The target is a sialidase family protein from Actinomycetes.

Target sequence: MSRPRRAFLTAAALLTPVAFSSLTAPTPASAAGRCTSSVPYVSGEGGYDTYRIPAAVSTPRGTVLAFAEGRRGGAGDSGDIDVVVRRSTDGGCTWGPLTVVAAGDGDTRGNPAPVVDPGTGAVVLLTSYNSGAVTEAQIMRGEATPDQSRRVFVQRSVDDGRHFTRPQEITAAVKRPDWRWYATGPGHGIALTRGPHKGRLVVPANH

Starting minibinder: DFFDDDEIEELFSDFPDFPGATALIFIDDEGNIIGVDYFEYNNDDKKSEYPDDDTDDDGRLRLIAEDLFFDDD

In silico complex, binder last:
């Protein structure tokens, strides 16, 4: 079956060209016009050696949630990795305390792919897991067992990103059995704004 | 596929592509998986999905303010 060409298109639609449309005065929910950038994560701070793989969303209440992988063993894509989050209530200019959303507990939990339901404010977060005992290269070579290889989880917040449910595995629903590496994201998902599926949440993934 | 090719093309006309994606996961606000569309993988595109430099030489992970907010055109 042929698949839509969008996954294979090199024509990059800007993720949100709204950034150029919004260089004017900020909206009430985006008082972010007070800063152009910020630094929610710095390597060596907060108990982690390195931070990578960011993803951020804005909620209907005006909160920004910035997720990242907190890596304890250095910059590698496997090993001792947690998903962390910081909340901002000033449009992403200053950040509250770092909290752990998905603890790997010596394994890897990463590739945060959040999406916000604009009607309910629910934040749905997809993450990827692998055993801390295997490297990315070993997974790519087929040397990991199914339990050690890349697995996918979902978590949810209904309190504006303050608390998330425990990870619930969804691997069988989203990953084909012959795939080895699998990564949710990169970045955030979207809610569809038109058509018969308006309001449906969509998260990208790759292998 | 969960959606046919015409439905996918229509949906993406209104928002950014996900370059390099080989799956689109459709979810409701309760976290239930509604469906998944799978795409053929192109090795040439995989490298561009995760920038090598998301943290600078001083270890700072910077977020650009205009990237944090979604706005309708």
């Amino acid at each position: 079956m042929s698949r839509p060409r969008r996954a294979f298109l090199t024509a990059a639609a800007l993720l949100t060209p709204v950034a150029f449309s919004s260089l004017t005065a900020p909206t009430p929910a985006s008082a972010a016009g007070r800063c152009t950038s910020s630094v929610p994560y710095v390597s060596g701070e907060g108990g982690y050696d390195t931070y990578r793989i960011p993803a951020a969303v804005s909620t209907p209440r005006g909160t920004v949630l910035a997720f990242a992988e907190g890596r304890r063993g250095g910059a590698g894509d496997s090993g001792d990795i947690d998903v962390v989050v910081r909340r901002s209530t000033d449009g992403g200019c200053t950040w509250g305390p770092l909290t752990v959303v998905a603890a790997g507990d010596g394994d890897t939990r990463g590739n945060p792919a959040p999406v916000v339901d604009p009607g309910t404010g629910a934040v749905v977060l997809l993450t990827s897991y692998n055993s801390g005992a295997v490297t990315e290269a070993q997974i790519m070579r087929g040397e990991a067992t199914p339990d050690q290889s890349r697995r996918v989880f979902v978590q949810r917040s209904v309190d504006d990103g303050r608390h998330f449910t425990r990870p619930q595995e969804i691997t069988a629903a989203v990953k084909r059995p012959d795939w080895r590496w699998y990564a949710t994201g990169p970045g955030h998902g979207i809610a569809l704004t038109r058509g018969p599926h308006k309001g449906r949440l969509v998260v990208p993934a790759n292998h | 596929d969960f959606f046919d090719d015409d439905e996918i093309e229509e949906l993406f006309s209104d928002f950014p592509d996900f370059p390099g994606a080989t799956a689109l996961i459709f979810i409701d606000d309760e976290g239930n998986i509604i469906g998944v569309d799978y795409f053929e993988y192109n090795n040439d595109d995989k490298k561009s999905e995760y920038p090598d430099d998301d943290t600078d030489d001083d270890g700072r992970l910077r977020l650009i303010a205009e990237d944090l907010f979604f706005d309708d055109d």

Every structure and change in binding described here is a computed prediction, not a measurement.

## Variant 1

Summary for F2M+L11M+F15H+D54E: a neutral change in predicted binding. M11 keeps target L192 and adds target H197, while H15 loses target L192. E54 preserves the salt bridge to target R52, suggesting that either acid serves here. The starting design stays.

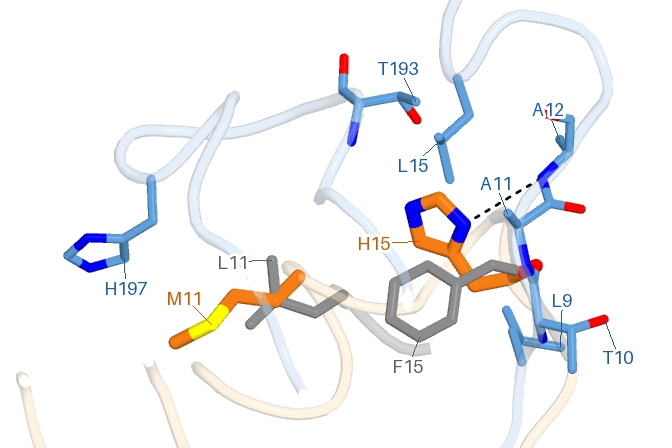
F15H and L11M near target T193 and H197, with old side chains gray, new ones orange and target residues blue. These views use one predicted model apiece and draw its polar contacts as dashes; the description keeps to bonds found in a majority of the models.

## Variant 2

Applied to this binder, F26V+I33V is predicted to benefit binding. In the binder's first strand, V26 still rests against target R200 but gives up target V202. V33 keeps the isoleucine's partners, target I170, A173 and V174. Smaller side chains appear sufficient, though these contacts do not explain the gain. Both mutations carry forward.

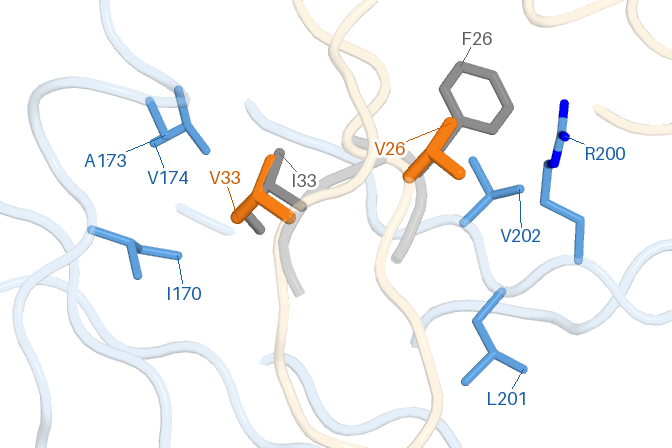
I33V and F26V with target I170, A173, V174, R200 and V202.

## Variant 3

The modeled complex suggests that F15M+L24M+T55Y+L61I loosens binding versus the best design so far. Both methionines reach target P204, and I61 keeps the leucine's contacts. Y55, however, trades a hydrogen bond to the backbone of target Y51 for contact with target R52, a possible cost. The variant is dropped.

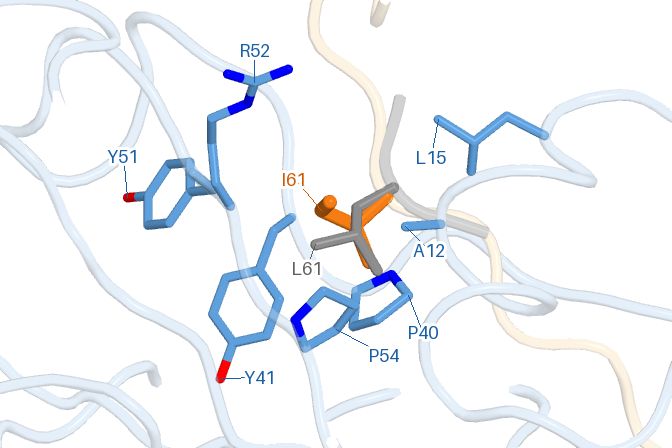
L61I beside target Y41, Y51 and P54.

## Variant 4

F2V+Y38E+F69E+D72Q is expected to make a looser binder and is set aside. Y38 lies against target V174, R176 and W179 and donates a hydrogen bond to the V174 backbone. E38 forms a salt bridge with target R176 but loses V174 entirely. E69 also gives up target S58, V64 and G91, so the cause is not isolated.

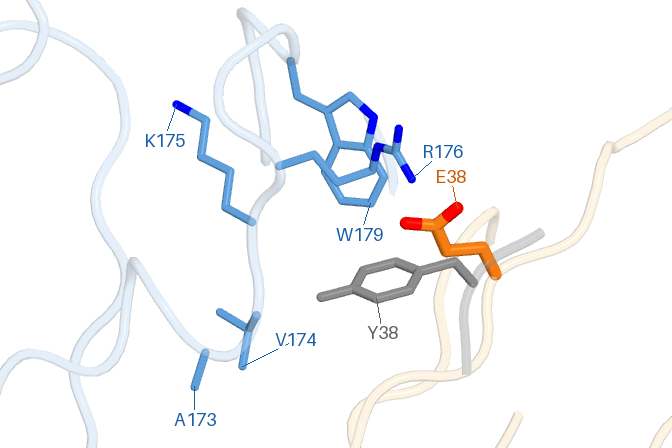
Y38E beside target V174, R176 and W179.

## Variant 5

If you make G20A+E30V+Y38E+D52N, predicted binding goes down. A20 gains target P186 and V30 keeps target R156, while E38 again exchanges target V174 for a salt bridge. Two setbacks sharing Y38E suggest that a charge pair cannot replace the tyrosine's ring and hydroxyl. Nothing is kept.

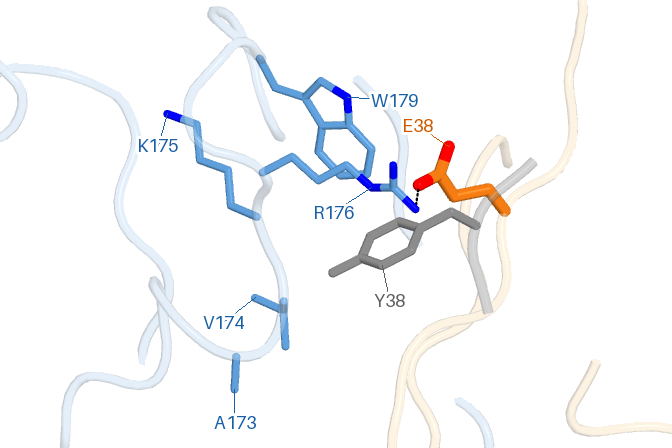
Y38E with target A173 through R176 and W179.

## Variant 6

Predicted affinity after L63I+F69I: about unchanged, so neither is adopted. I63 keeps its backbone hydrogen bond with target S38 but loses target W95, and I69 makes no lasting contact. The F69 ring therefore looks dispensable, which points further toward Y38E as the problem in variant 4.

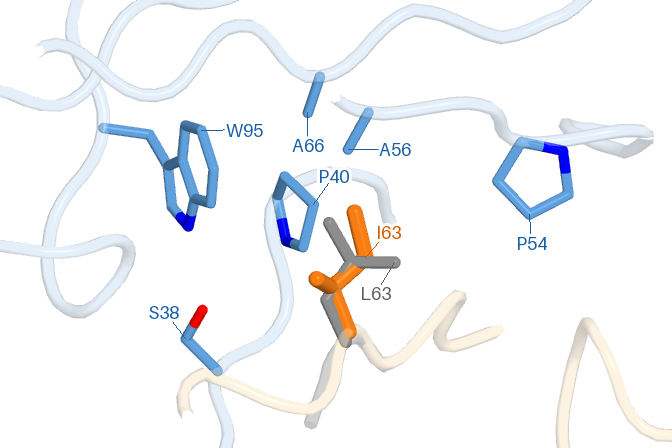
L63I near target S38, P40 and W95.

## Variant 7

Summary for E7R+E10R+V26H+E66Y: a large predicted setback. In the binder's first helix, E7 hydrogen-bonds to target H197 and E10 to target T193. The arginines lose these bonds and the binder shifts, although H26 gains a hydrogen bond to target R200. Positive charge near target R194 may be unfavorable. The variant is discarded.

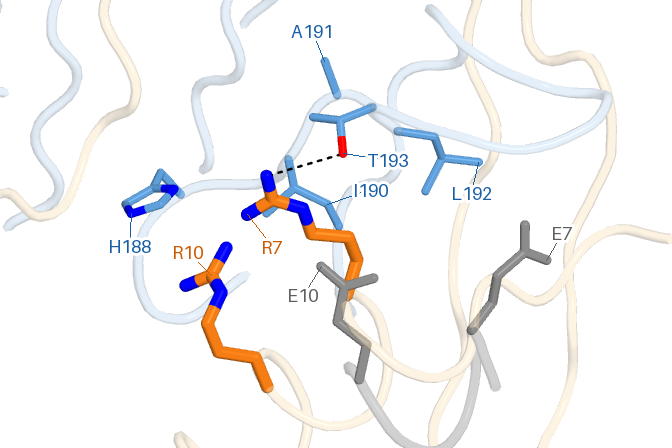
E7R and E10R near target L192 and T193, with the old binder laid onto the new pose.

## Variant 8

G20K+T22S+L61V+D72Q is predicted to be beneficial for binding. S22 keeps the backbone pairing with target A205 and adds a backbone hydrogen bond to target N206. Q72 bonds to the backbone of target S58, which it does not do in variant 4. V61 retains the leucine's partners, and K20 only grazes the target. The pose also shifts, so no single mutation earns the credit. All four carry forward.

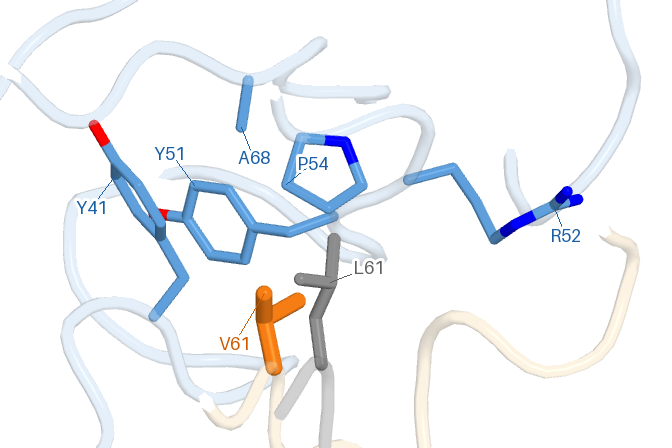
L61V among target Y41, Y51 and P54.

## Variant 9

The modeled complex suggests that D29E+R62I leaves binding much the same. E29 remains close to the like charge of target D117 and loses a hydrogen bond to target T120, while I62 loses one to target S37. Neither bond seems essential, and the best design so far stands.

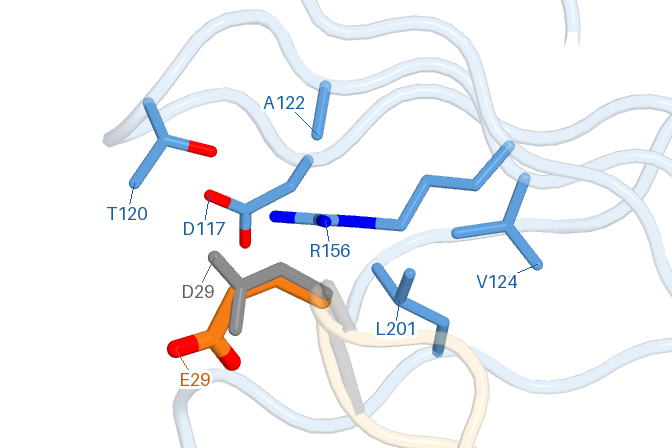
D29E near target D117, T120 and R156.

## Variant 10

A21L+D29V+Y38W+E40Y is expected to make a far looser binder and is rejected. V29 removes the like charge beside target D117 but loses hydrogen bonds to target T120 and R156. W38 stays aromatic yet, like E38, loses target V174. New contacts from Y40 to target R176 and W179 apparently cannot compensate.

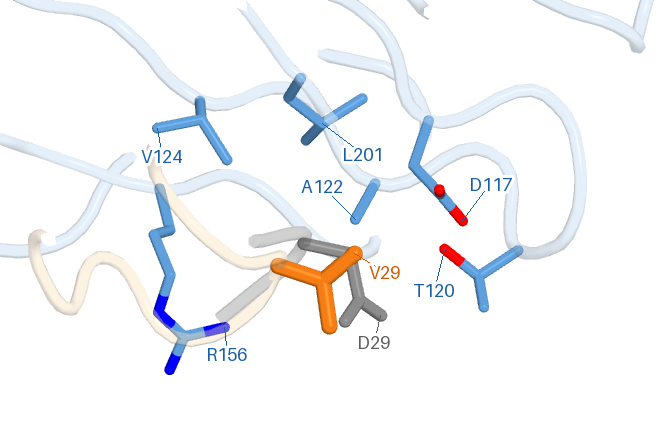
D29V with target D117, T120 and R156.

## Variant 11

If you make F12R+A21I, computed binding goes down. Position 12 has no lasting target contact either way, and I21 touches target P204 just as alanine does, so the direct contacts give no explanation. The binder shifts, as it does with A21L, hinting that bulk at 21 fits poorly. Neither mutation is kept.

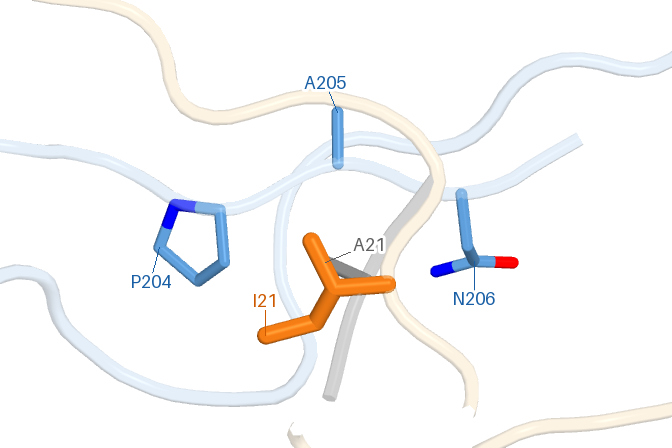
A21I beside target P204, A205 and N206.

## Variant 12

Predicted affinity after F12L+S48T+T55W+D56Q: reduced. T48 loses target P186, and W55 loses the hydrogen bond to the backbone of target Y51. Positions 12 and 56 remain without steady partners. Together with T55Y, this suggests that a small hydroxyl suits position 55 better than a large ring. The variant is dropped.

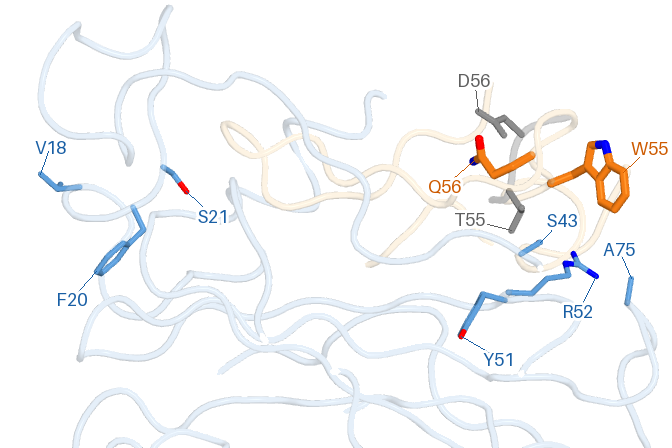
T55W and D56Q near target Y51, R52 and A75.

## Variant 13

Summary for F3L+D53F: a neutral change in modeled binding. Where D53 has no steady partner, F53 lies against target P54, A55 and A56. Meanwhile L3 loses target L192, and binder Y50 loses some contacts as the pose shifts. Gains and losses may cancel, and neither mutation is adopted.

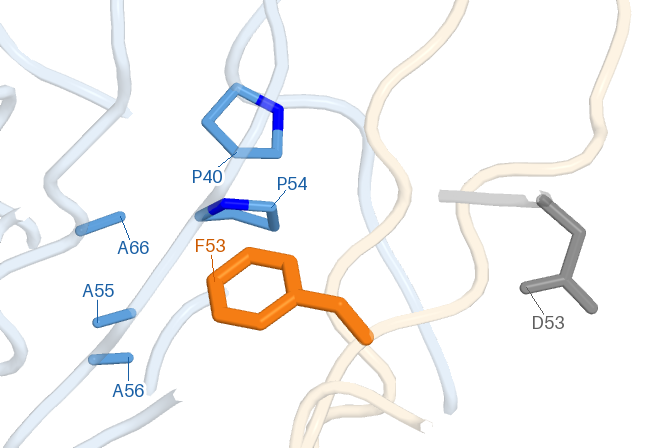
D53F near target P54, A55 and A56, with the old binder laid onto the new pose.

## Variant 14

Applied to this binder, Y50M+D54S is predicted to be detrimental to binding. M50 loses the tyrosine's packing and hydrogen bonds along the target loop from A183 to P186. S54 still touches target P54 but loses the salt bridge to target R52 and the hydrogen bond to target I53. Either loss could matter, and both original residues stay.

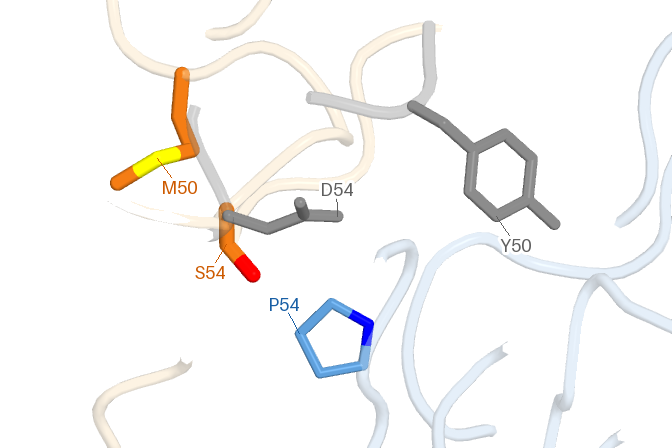
Y50M and D54S with target P54, the old binder laid onto the new pose.

## Variant 15

The modeled complex suggests that F3L+Y50L+D57S+I64F does not appreciably change binding. L50 gives up the tyrosine's contacts but finds target I53, and F64 settles against target S37. Tyrosine thus seems replaceable, perhaps provided some packing remains, which casts more suspicion on D54S in variant 14. Nothing carries forward.

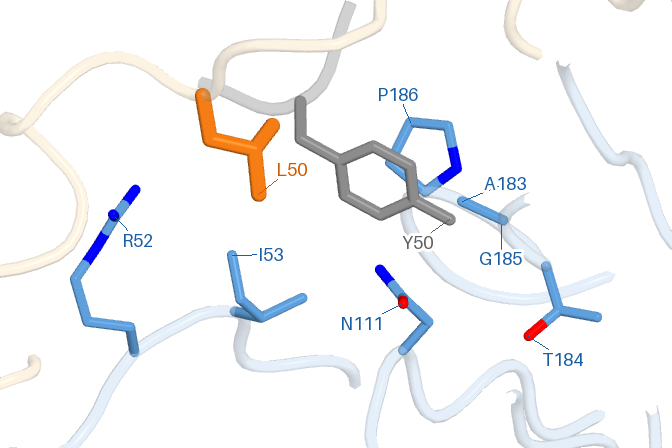
Y50L near target I53 and A183 through P186.

## Variant 16

F2L+E10W+P19M+E49Y is expected to make the binder neither tighter nor looser, and is not kept. W10 loses the salt bridge to target R194 but still lies against that residue, so an acid seems optional here. M19 loses target P186 and P204, possibly offset by Y49 reaching target P186 and N206.

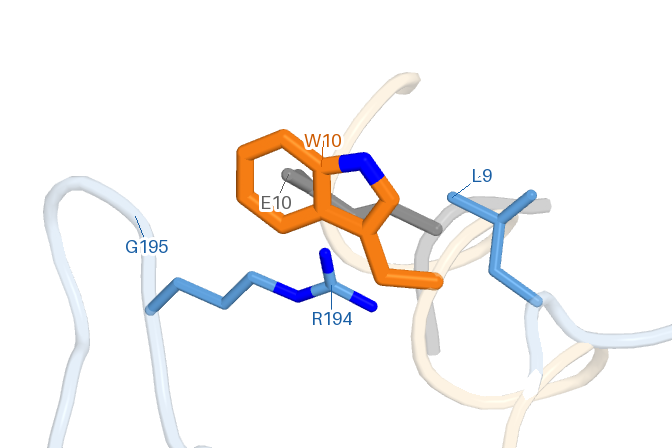
E10W beside target R194 and G195.

## Variant 17

If you make D5T+F12H+K20Y+L68F, predicted binding stays put. Positions 5, 12 and 20 have little or no target contact before or after. F68 keeps target V64 and exchanges a backbone hydrogen bond to target S58 for contact with target A56, apparently an even trade. The best design so far stands.

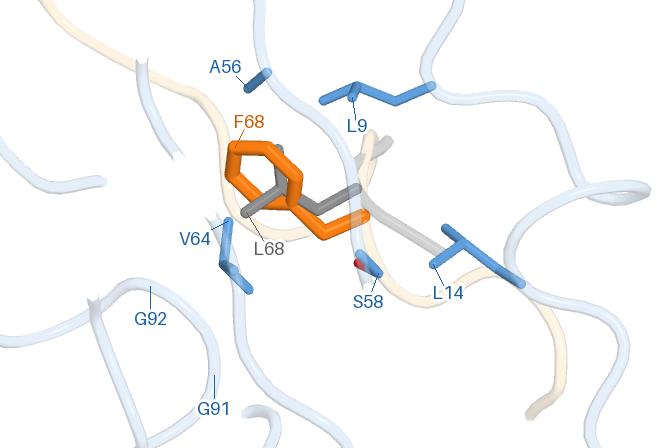
L68F among target A56, S58 and V64.

## What the predictions favor

The best design overall carries F26V+I33V and G20K+T22S+L61V+D72Q. It is predicted to bind far better than the start, with a confidently modeled interface.

Final sequence: DFFDDDEIEELFSDFPDFPKASALIVIDDEGNVIGVDYFEYNNDDKKSEYPDDDTDDDGRVRLIAEDLFFDQD

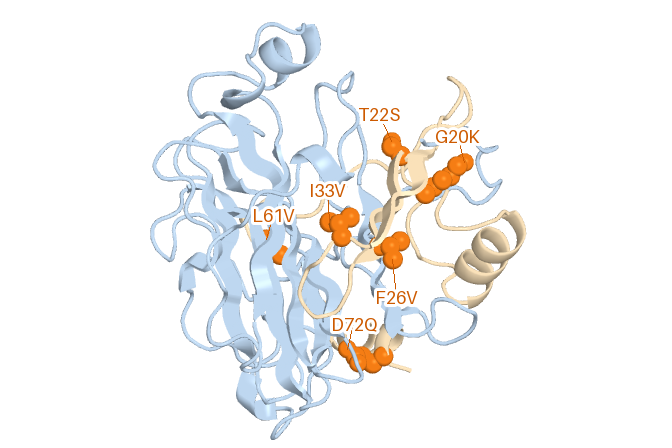
The final complex, with the target pale blue, the binder pale orange and side chains that differ from the start as orange spheres.

The modeled interface rests on backbone pairing: binder residues 22 to 27 run along target L201 to A205, and binder residues 59 to 65 along target T36 to S43. The favored design has serine at 22, aliphatic side chains at 25, 27 and 63, compact valines at 26, 33 and 61, and glutamine at 72.

Because the mutations come in groups, preferences at single positions are inferences. The predictions favor tyrosine at 38 against target V174, R176 and W179, an acid at 54 facing target R52, and threonine at 55 bonding to the target backbone. Positions 3 and 69 appear more forgiving, and 50 tolerates leucine.

They argue against bulky side chains at 21 and 55, replacements at 38 that lose target V174, and turning both E7 and E10 into arginine beside the target's R194 loop.